Editing an antibody against a DUF4351 protein

The target, a DUF4351 domain-containing protein from Sporosarcina: MTLADQWREEGLQKGIEKGKQIGKEEALAEVAANQLTERFGKLPVDIKDAIMRADSIALGLLLSNIFRYESVEDVWKYIQ

The starting antibody Fv: VH: QVQLVQSGAEVKKPGASVKVSCKASGYTFTAPSITWVRQAPGQGLEWMGWIFTNIVLTNYAQRLQGRVTMTTDTSTSTAYMELRSLRSDDTAVYYCARIQVDEENPSRPLFAPWGQGTLVTVSS VL: DIQMTQSPSSLSASVGDRVTITCRASQSIRNKLNWYQQKPGKAPKLLISAVSGLLSGVPSRFSGSGSGTDFTLTISSLQPDDFATYYCQQYRYFVNTFGQGTKLEIK

Backbone model:
């Protein structure tokens, strides 16, 4: 795990802590979209929409495996 | 086949801490993403929190905020749950369960397998 | 927090009966609901994920249905091995909630 990965993970954890209550899924979805955009560029609309509707478990698993993705289409393993 | 093996039963006094381990064995990842659930004698299941590995993302039940810490050790494929400032109503069986994706049905995360449970008794 | 209310709290039934257990959420959880079986002294066993997704090795007499706030677990023909406590679990939000359980006893 690189230093950049550690910093990304720390920012993710802080974002979740700030997005307490009902907004936590929205905060996690924003972090996921940002990390995927940083890695793969602008997200297709269908993927962005699916991320914003995903539950916290799906987003957690998606983010836990992001280092394995070969393309942004790999998110479909975790969301619909 | 993946199995989760938890540490043994503990007897603690009020005010102490307990740290329960949950080791993944068999063919497995470096460290699993884990949810922790407890069950007081004669009562239902109570979610305690979860930890997503590789990104160290945690969230805890509001009732336990400030008293619980969940961690993982990727080198040993082990998750830990530490509960501090124990009270008698923390007496329960503590379970870990792996959070995983079903690649054949990717829209549904799975909470399986479960560890065997760890009885923690807090008595004065 | 989302409350999950199961009905009934307990149920007596005979082998061969059709059994229905319901779970109601205090607000919509879409399809983010699991069903578990637990026998005394044992860890919970996941039966059904995402309302209707039957796990491998779970007998086909178990089925799940529902969406939004109202969900049902059905056992089409009760067998001796099915006597246990059943729990629903919502996982839509970043906090999970279990129902209080339904104890199924043999009549």
């Amino acid at each position: 795990m690189t230093l950049a990965d550690q910093w990304r993970e720390e920012g993710l954890q802080k974002g979740i802590e700030k997005g307490k209550q009902i907004g936590k899924e929205e905060a996690l979805a924003e972090v996921a979209a940002n990390q995927l955009t940083e890695r793969f560029g602008k997200l297709p609309v269908d993927i962005k929409d699916a991320i914003m509707r995903a539950d916290s478990i799906a987003l957690g698993l998606l983010l836990s495996n992001i280092f394995r993705y070969e393309s942004v289409e790999d998110v479909w393993k975790y969301i619909q | 086949q993946v199995q989760l093996v938890q540490s043994g039963a503990e007897v603690k006094k009020p005010g102490a801490s307990v740290k329960v381990s949950c080791k993944a064995s068999g063919y497995t990842f470096t460290a699993p993403s884990i949810t922790w659930v407890r069950q007081a004698p004669g009562q239902g299941l109570e979610w305690m929190g979860w930890i997503f590995t590789n990104i160290v993302l945690t969230n805890y039940a509001q009732r336990l905020q400030g008293r619980v810490t969940m961690t993982t050790d990727t080198s040993t494929s082990t998750a830990y749950m530490e509960l501090r400032s124990l009270r008698s109503d923390d007496t329960a069986v503590y379970y870990c369960a792996r959070i995983q994706v079903d690649e054949e049905n990717p829209s549904r995360p799975l909470f399986a397998p479960w560890g065997q449970g760890t009885l923690v008794t807090v008595s004065s | 927090d989302i409350q999950m209310t199961q009905s009934p709290s307990s149920l007596s039934a005979s082998v061969g009966d059709r059994v229905t257990i319901t779970c109601r959420a205090s607000q919509s959880i879409r399809n983010k609901l699991n069903w578990y079986q637990q026998k005394p002294g044992k860890a919970p066993k996941l039966l059904i994920s995402a309302v209707s997704g039957l796990l491998s090795g779970v007998p086909s007499r178990f089925s799940g249905s529902g969406s939004g706030t109202d969900f049902t677990l059905t056992i089409s023909s009760l067998q001796p091995d099915d006597f246990a406590t059943y729990y629903c679990q919502q996982y839509r939000y970043f906090v999970n909630t279990f129902g209080q359980g339904t104890k199924l006893e043999i009549k």

The site is mostly helical, mixing greasy side chains such as Leu28, Ile57 and Leu61 with polar ones such as Asp55, Ser56 and Ser64. Target residues carry no prefix, while H: and L: mark the antibody's heavy and light chains, each numbered sequentially. All structures and binding effects here are predicted by computer, not measured in a lab. Each candidate is compared with its parent sequence, the best design so far.

1. Q: H:Pro106 in CDR-H3 rests against Lys77. What does H:P106G do? A: The candidate is predicted to bind more tightly and becomes the parent sequence. Glycine makes no lasting contact, though L:Phe94 gains one with Glu25. Removing proline's rigid ring may let the loop settle more comfortably.

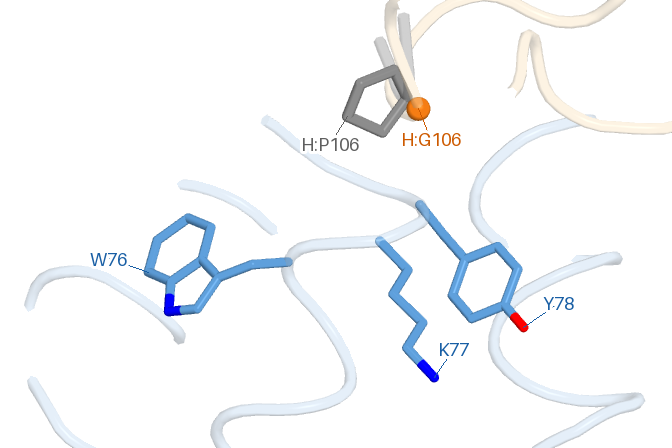
H:P106G near Trp76, Lys77 and Tyr78, with the old side chain gray, the new orange and the target blue. These views use one predicted model apiece and draw its polar contacts as dashes; only those that persist from model to model count as bonds in the text.

2. Q: The backbone of H:Thr58 in CDR-H2 hydrogen-bonds to Gln13. How does H:T58P fare? A: It ranks lower. The bond disappears, and H:Phe52 loses Ile57 while H:Trp50 gains Ser56 and Ile57. Proline, which restricts the backbone and lacks an amide hydrogen, may distort this stretch.

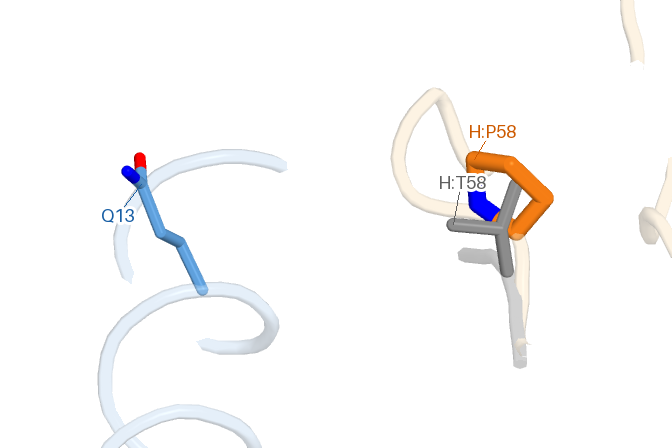
H:T58P beside Gln13.

3. Q: H:Ser33 in CDR-H1 grazes Leu61 and Ser64. What about H:S33G? A: This edit is expected to hurt. Glycine brushes only Leu61, while H:Ile99 gains contact with Ile57. These small shifts don't explain the drop.

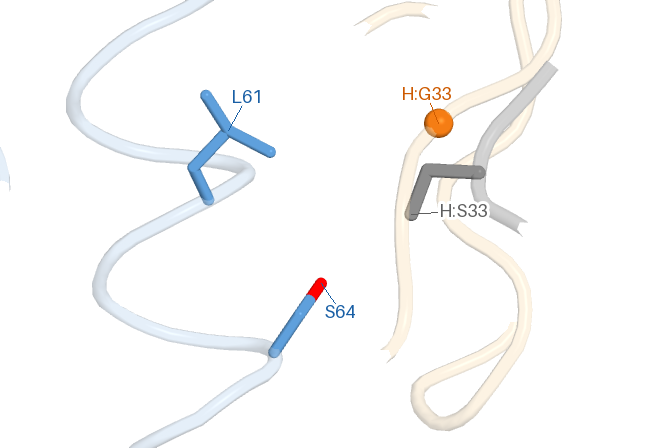
H:S33G near Leu61 and Ser64.

4. Q: L:Tyr93 in CDR-L3 makes a backbone hydrogen bond to Ser56. What follows from L:Y93T? A: The candidate scores below its parent. Threonine only skims Glu25 and Ser56, and the bond is gone, although H:Trp50 gains Ile57. A short, branched side chain may fit here less well than a flat ring.

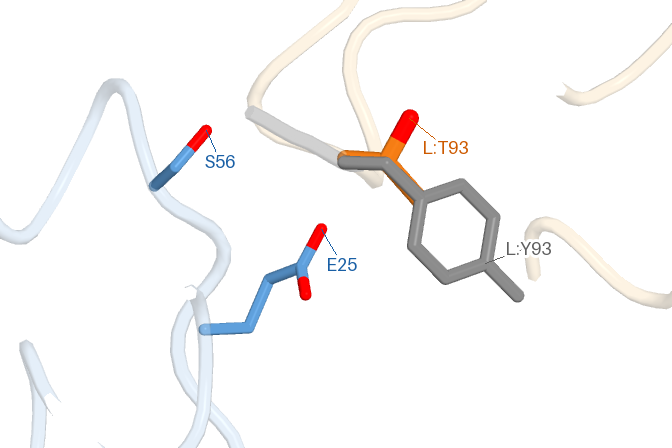
L:Y93T beside Glu25 and Ser56.

5. Q: H:Phe52 covers Ile57, Gly60 and Leu61, H:Asn54 hydrogen-bonds to the Ser64 backbone, H:Ile55 meets Leu63, and L:Tyr91 lies against Asp55 and Ile57. What do H:F52Q, H:N54E, H:I55Y and L:Y91W do together? A: Predicted binding is far weaker, and the antibody cannot be placed reliably. Putting polar glutamine over a greasy patch is a plausible cause, but any of the edits could contribute.

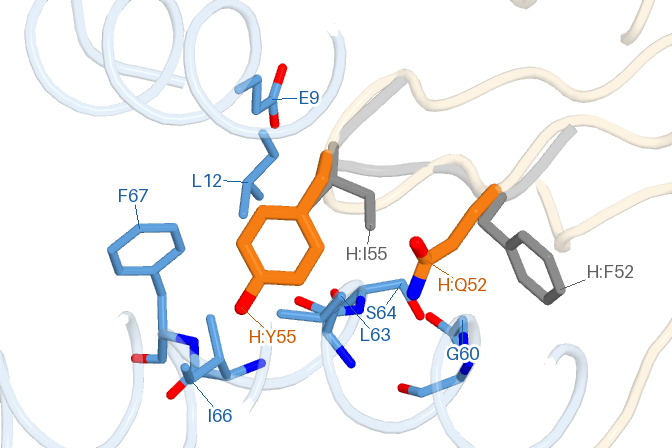
H:I55Y and H:F52Q, overlaid on the parent's pose, near Leu12, Gly60, Leu61 and Leu63.

6. Q: H:Thr30 in CDR-H1 just reaches Arg68. Does H:T30Y change things? A: It ranks about level, so the parent stays. Tyrosine leans on Phe67, but this contact at the rim seems to bring no net benefit.

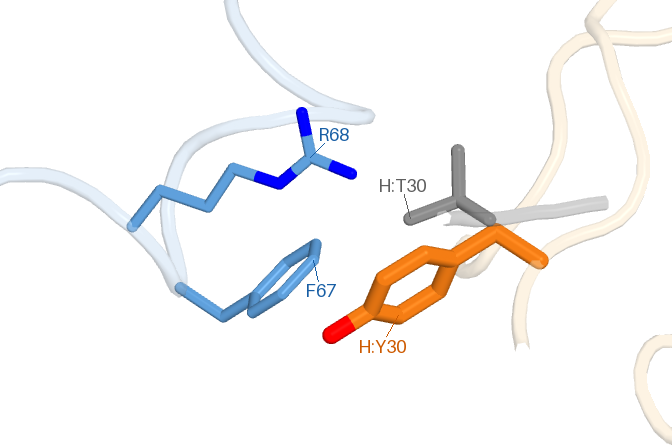
H:T30Y near Phe67 and Arg68.

7. Q: H:Ser107 sits against Gln80, L:Arg92 brushes Glu25, Asp55 and Ser56, and L:Asn96 grazes Ser56 and Ile57. How do H:S107G, L:R92G and L:N96L fare? A: The candidate ranks higher, and all three edits carry forward. H:Gly107 skims Lys77 and Tyr78, L:Gly92 has no stable contact, and L:Leu96 settles against Ile57. Leucine is a natural partner for isoleucine, though its share of the gain is not isolated.

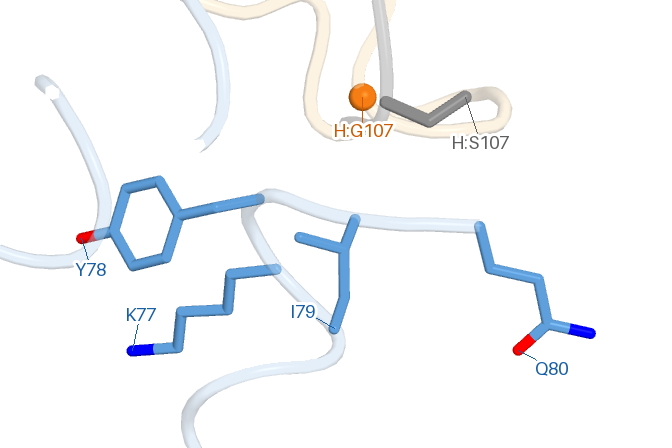
H:S107G beside target residues Lys77 to Gln80.

8. Q: L:Tyr93 now only brushes Glu25 and Ser56. What does L:Y93H do? A: It is expected to help and joins the parent sequence. Histidine touches the same residues just as lightly, so contacts don't explain the gain. A smaller polar ring may suit the acidic neighbor.

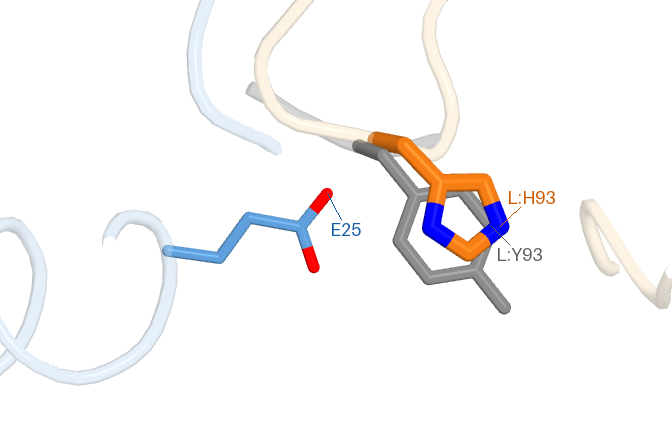
L:Y93H beside Glu25.

9. Q: H:Ser33 grazes Ser64, H:Asn54 hydrogen-bonds to that residue's backbone, H:Val56 brushes Gln13, and H:Val101 rests on Tyr78. What comes of H:S33G, H:N54A, H:V56G and H:V101P? A: The set is predicted to bind more tightly and is kept. H:Pro101 spans Leu61 and Tyr78, H:Ala54 nestles against Ser64, and the glycines make only glancing contacts. The H:Ala31 backbone gains a hydrogen bond to Asn65, and H:Trp50 and H:Ile99 close on Ile57. Smaller side chains may allow a snugger fit. H:S33G ranked lower alone, so it either depends on its company or is outweighed by it.

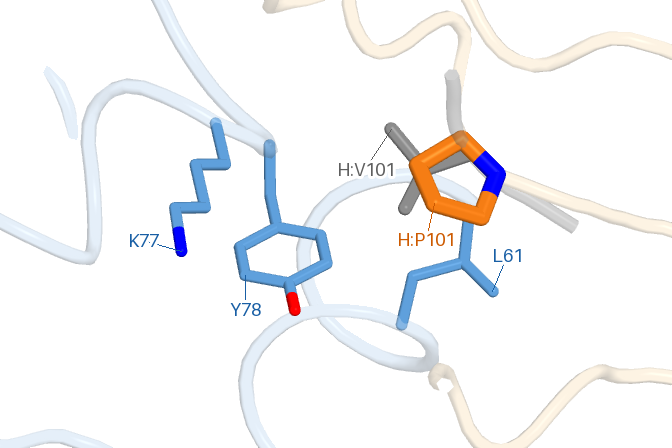
H:V101P near Leu61, Lys77 and Tyr78.

10. Q: In CDR-H2, H:Ile55 contacts Trp7 and Leu63, H:Leu57 meets Leu28, and H:Thr58 now has no steady partner. What about H:I55F, H:L57R and H:T58W? A: The candidate ranks far lower, and the antibody shifts. Phenylalanine reaches Leu28, Gly60 and Leu63, arginine merely grazes Leu28 and Val31, and tryptophan finds no partner. H:Ala31 loses its bond to Asn65. Extra bulk and charge probably sit badly on this hydrophobic surface.

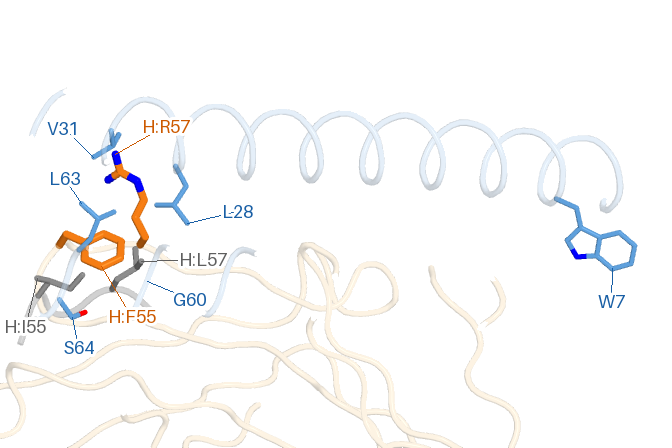
H:I55F and H:L57R near Trp7, Leu28, Val31 and Leu63.

11. Q: In CDR-H3, H:Pro101 lies on Leu61 and Tyr78, H:Gly106 skims the target's tail, and H:Pro109 contacts Ile57. How do H:P101V, H:G106R and H:P109G fare? A: They are expected to hurt. Valine keeps both partners, and arginine gains Trp76 and a backbone hydrogen bond to Gln80, but H:Gly109 lets go of Ile57. That loss, or a looser loop, may outweigh the additions.

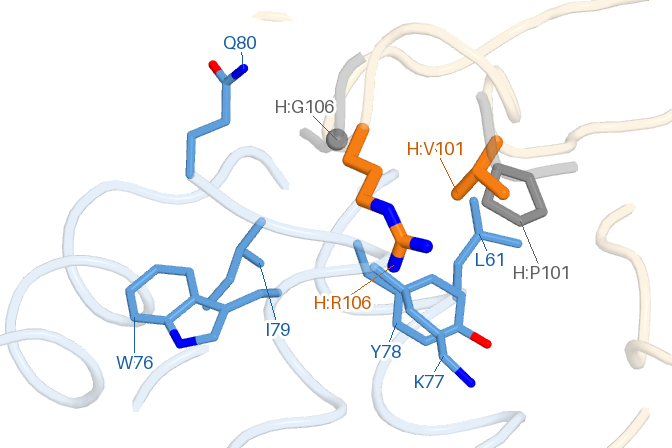
H:G106R and H:P101V near Leu61, Trp76, Tyr78 and Gln80.

12. Q: H:Ala31 touches Ser64 and bonds to Asn65, L:Arg30 hydrogen-bonds to the Arg53 backbone, and L:Val95 brushes Gln21. What do H:A31M, L:R30D and L:V95F do? A: The candidate scores below its parent. Methionine moves to Arg68, aspartate loses contact, and phenylalanine only grazes Lys24. The lost hydrogen bonds are likely culprits, since methionine may be too long and aspartate cannot donate as arginine does.

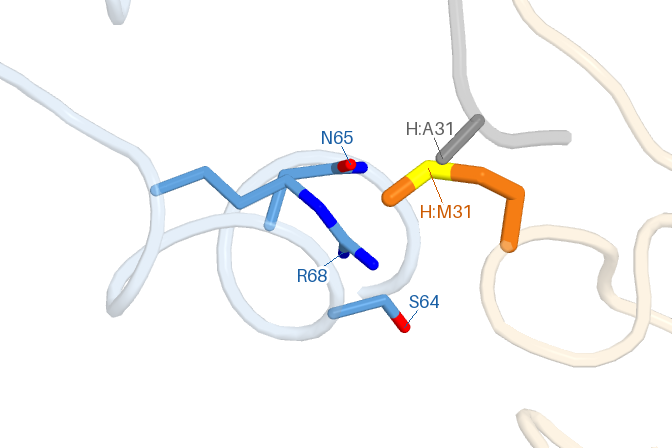
H:A31M near Ser64, Asn65 and Arg68.

13. Q: H:Ala31 holds Ser64 and Asn65, L:Lys32 forms a salt bridge with Asp55, L:His93 skims Gln21, Glu25 and Ser56, and L:Phe94 covers those residues and Lys24. What follows from H:A31L, L:K32R, L:H93R and L:F94H? A: Predicted binding is much weaker, despite new backbone hydrogen bonds from H:Thr58 to Lys24 and H:Gly107 to Lys77. L:Arg32 keeps the salt bridge and L:Arg93 remains peripheral, but H:Leu31 loses contact and L:His94 retains only Lys24 and Glu25. Those last two losses may matter most.

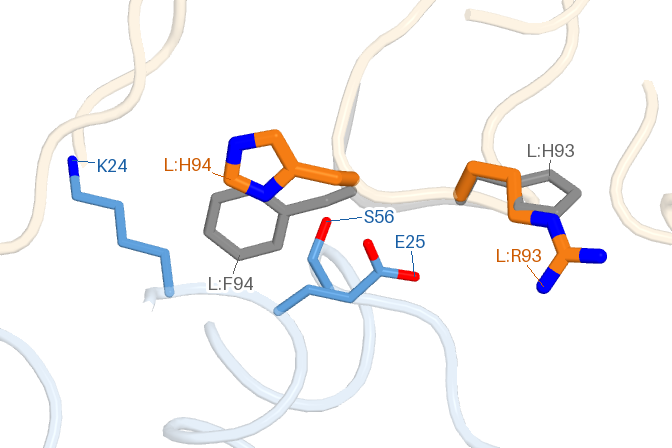
L:F94H and L:H93R near Lys24, Glu25 and Ser56, with the parent overlaid on the new pose.

14. Q: H:Arg108 in CDR-H3 has no lasting target contact. What about H:R108V? A: Predicted binding is essentially unchanged, and the edit is not kept. Valine brushes Gln80, and small gains and losses elsewhere may cancel. This side chain seems to matter little.

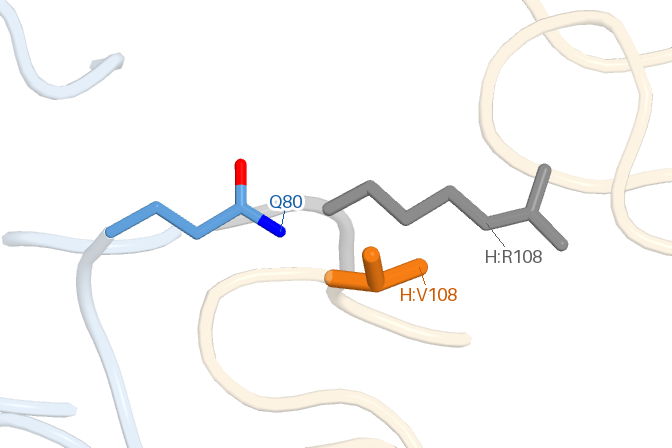
H:R108V beside Gln80.

15. Q: H:Phe52 covers Ile57, Gly60 and Leu61, H:Leu57 meets Leu28, H:Asp102 grazes Lys77, and L:Val95 brushes Gln21. How do H:F52Y, H:L57E, H:D102S and L:V95A fare? A: The candidate ranks far lower, with no trustworthy binding arrangement. Burying a hydroxyl or a charge against greasy residues could be costly, though no single edit can be blamed.

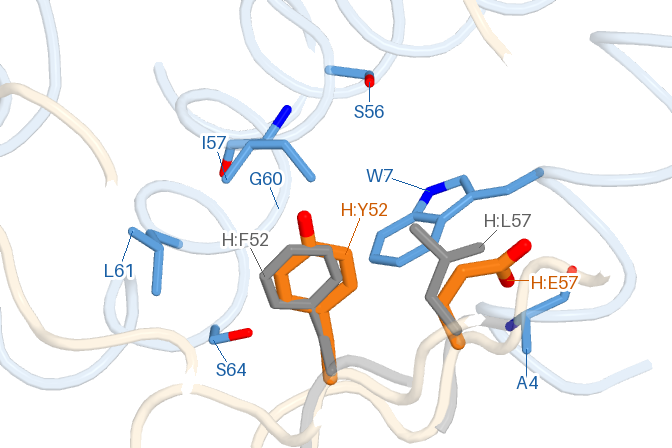
H:F52Y and H:L57E, overlaid on the parent's pose, near Trp7, Ile57, Gly60 and Leu61.

16. Q: H:Leu57 rests against Leu28. What does H:L57T do alone? A: It is predicted to bind more weakly. Threonine loses Leu28, the antibody shifts, and the H:Ala31 bond to Asn65 breaks. New links, including a salt bridge from H:Glu103 to Arg68, don't compensate. As with arginine and glutamate here, a polar residue seems a poor substitute for leucine.

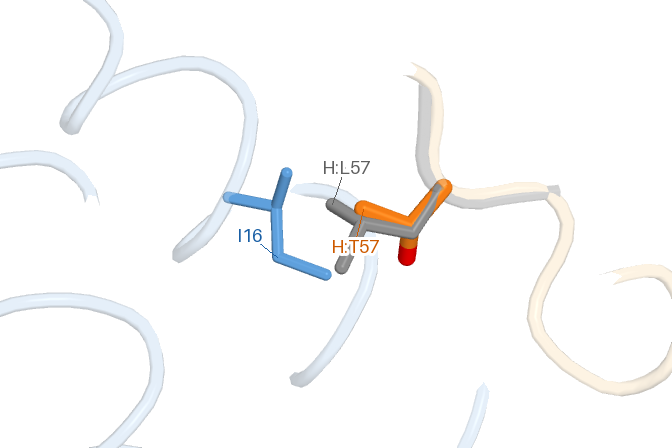
H:L57T near Ile16, with the parent overlaid on the new pose.

17. Q: H:Gly107 skims the target's tail, L:His93 brushes Gln21, Glu25 and Ser56, and L:Leu96 lies against Ile57. What comes of H:G107N, L:H93Y and L:L96N? A: The candidate scores below its parent. H:Asn107 meets Gln80, and L:Tyr93 regains Glu25 and its backbone bond to Ser56, but L:Asn96 hardly reaches Ile57. The drop fits the earlier gains with histidine and leucine, without separating their roles.

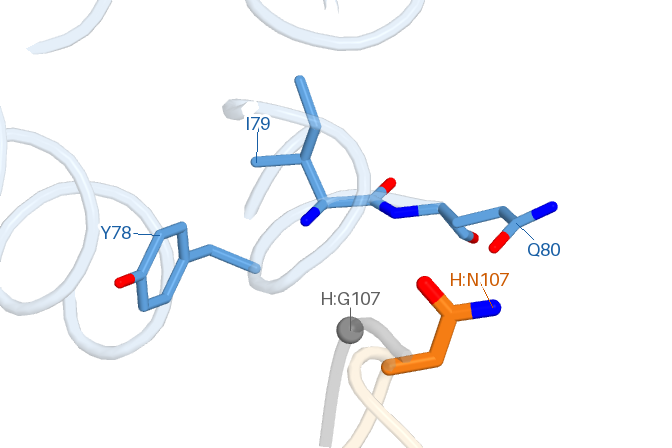
H:G107N near Tyr78, Ile79 and Gln80.

The best design overall is candidate 9, which ranks far above the start and has a confidently predicted interface. It carries H:S33G, H:N54A, H:V56G, H:V101P, H:P106G, H:S107G, L:R92G, L:Y93H and L:N96L.

Its sequence: VH: QVQLVQSGAEVKKPGASVKVSCKASGYTFTAPGITWVRQAPGQGLEWMGWIFTAIGLTNYAQRLQGRVTMTTDTSTSTAYMELRSLRSDDTAVYYCARIQPDEENGGRPLFAPWGQGTLVTVSS VL: DIQMTQSPSSLSASVGDRVTITCRASQSIRNKLNWYQQKPGKAPKLLISAVSGLLSGVPSRFSGSGSGTDFTLTISSLQPDDFATYYCQQYGHFVLTFGQGTKLEIK

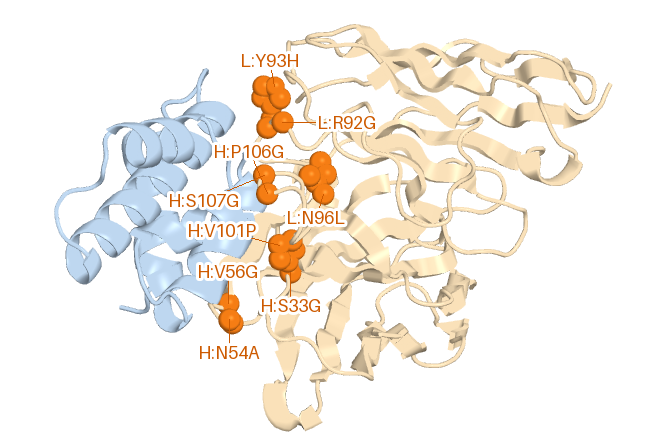
The final complex, with the target pale blue, the antibody pale orange and changed side chains as orange spheres.

So what does this target want? The predictions favor a hydrophobic cradle for Ile57, built from H:Trp50, H:Phe52, H:Ile99, H:Pro109, H:Phe111 and L:Leu96. Around it, H:Pro101 covers Leu61 and Tyr78, H:Ile55 meets Trp7 and Leu63, H:Leu57 holds Leu28, and L:Phe94 spreads its ring across Gln21, Lys24, Glu25 and Ser56.

At the edges, they favor a positive L:Lys32 for Asp55, a hydrogen-bond donor such as L:Arg30 for the Arg53 backbone, and small alanines at H:31 and H:54 beside Ser64. Glycine at H:106 and histidine at L:93 each help as single edits, while many other preferences rest on grouped edits and are less certain.

The predictions argue against polar replacements at H:52 or H:57, bulk at H:31 and proline at H:58. Extra contacts at the rim do not appear to make up for disturbing the hydrophobic center.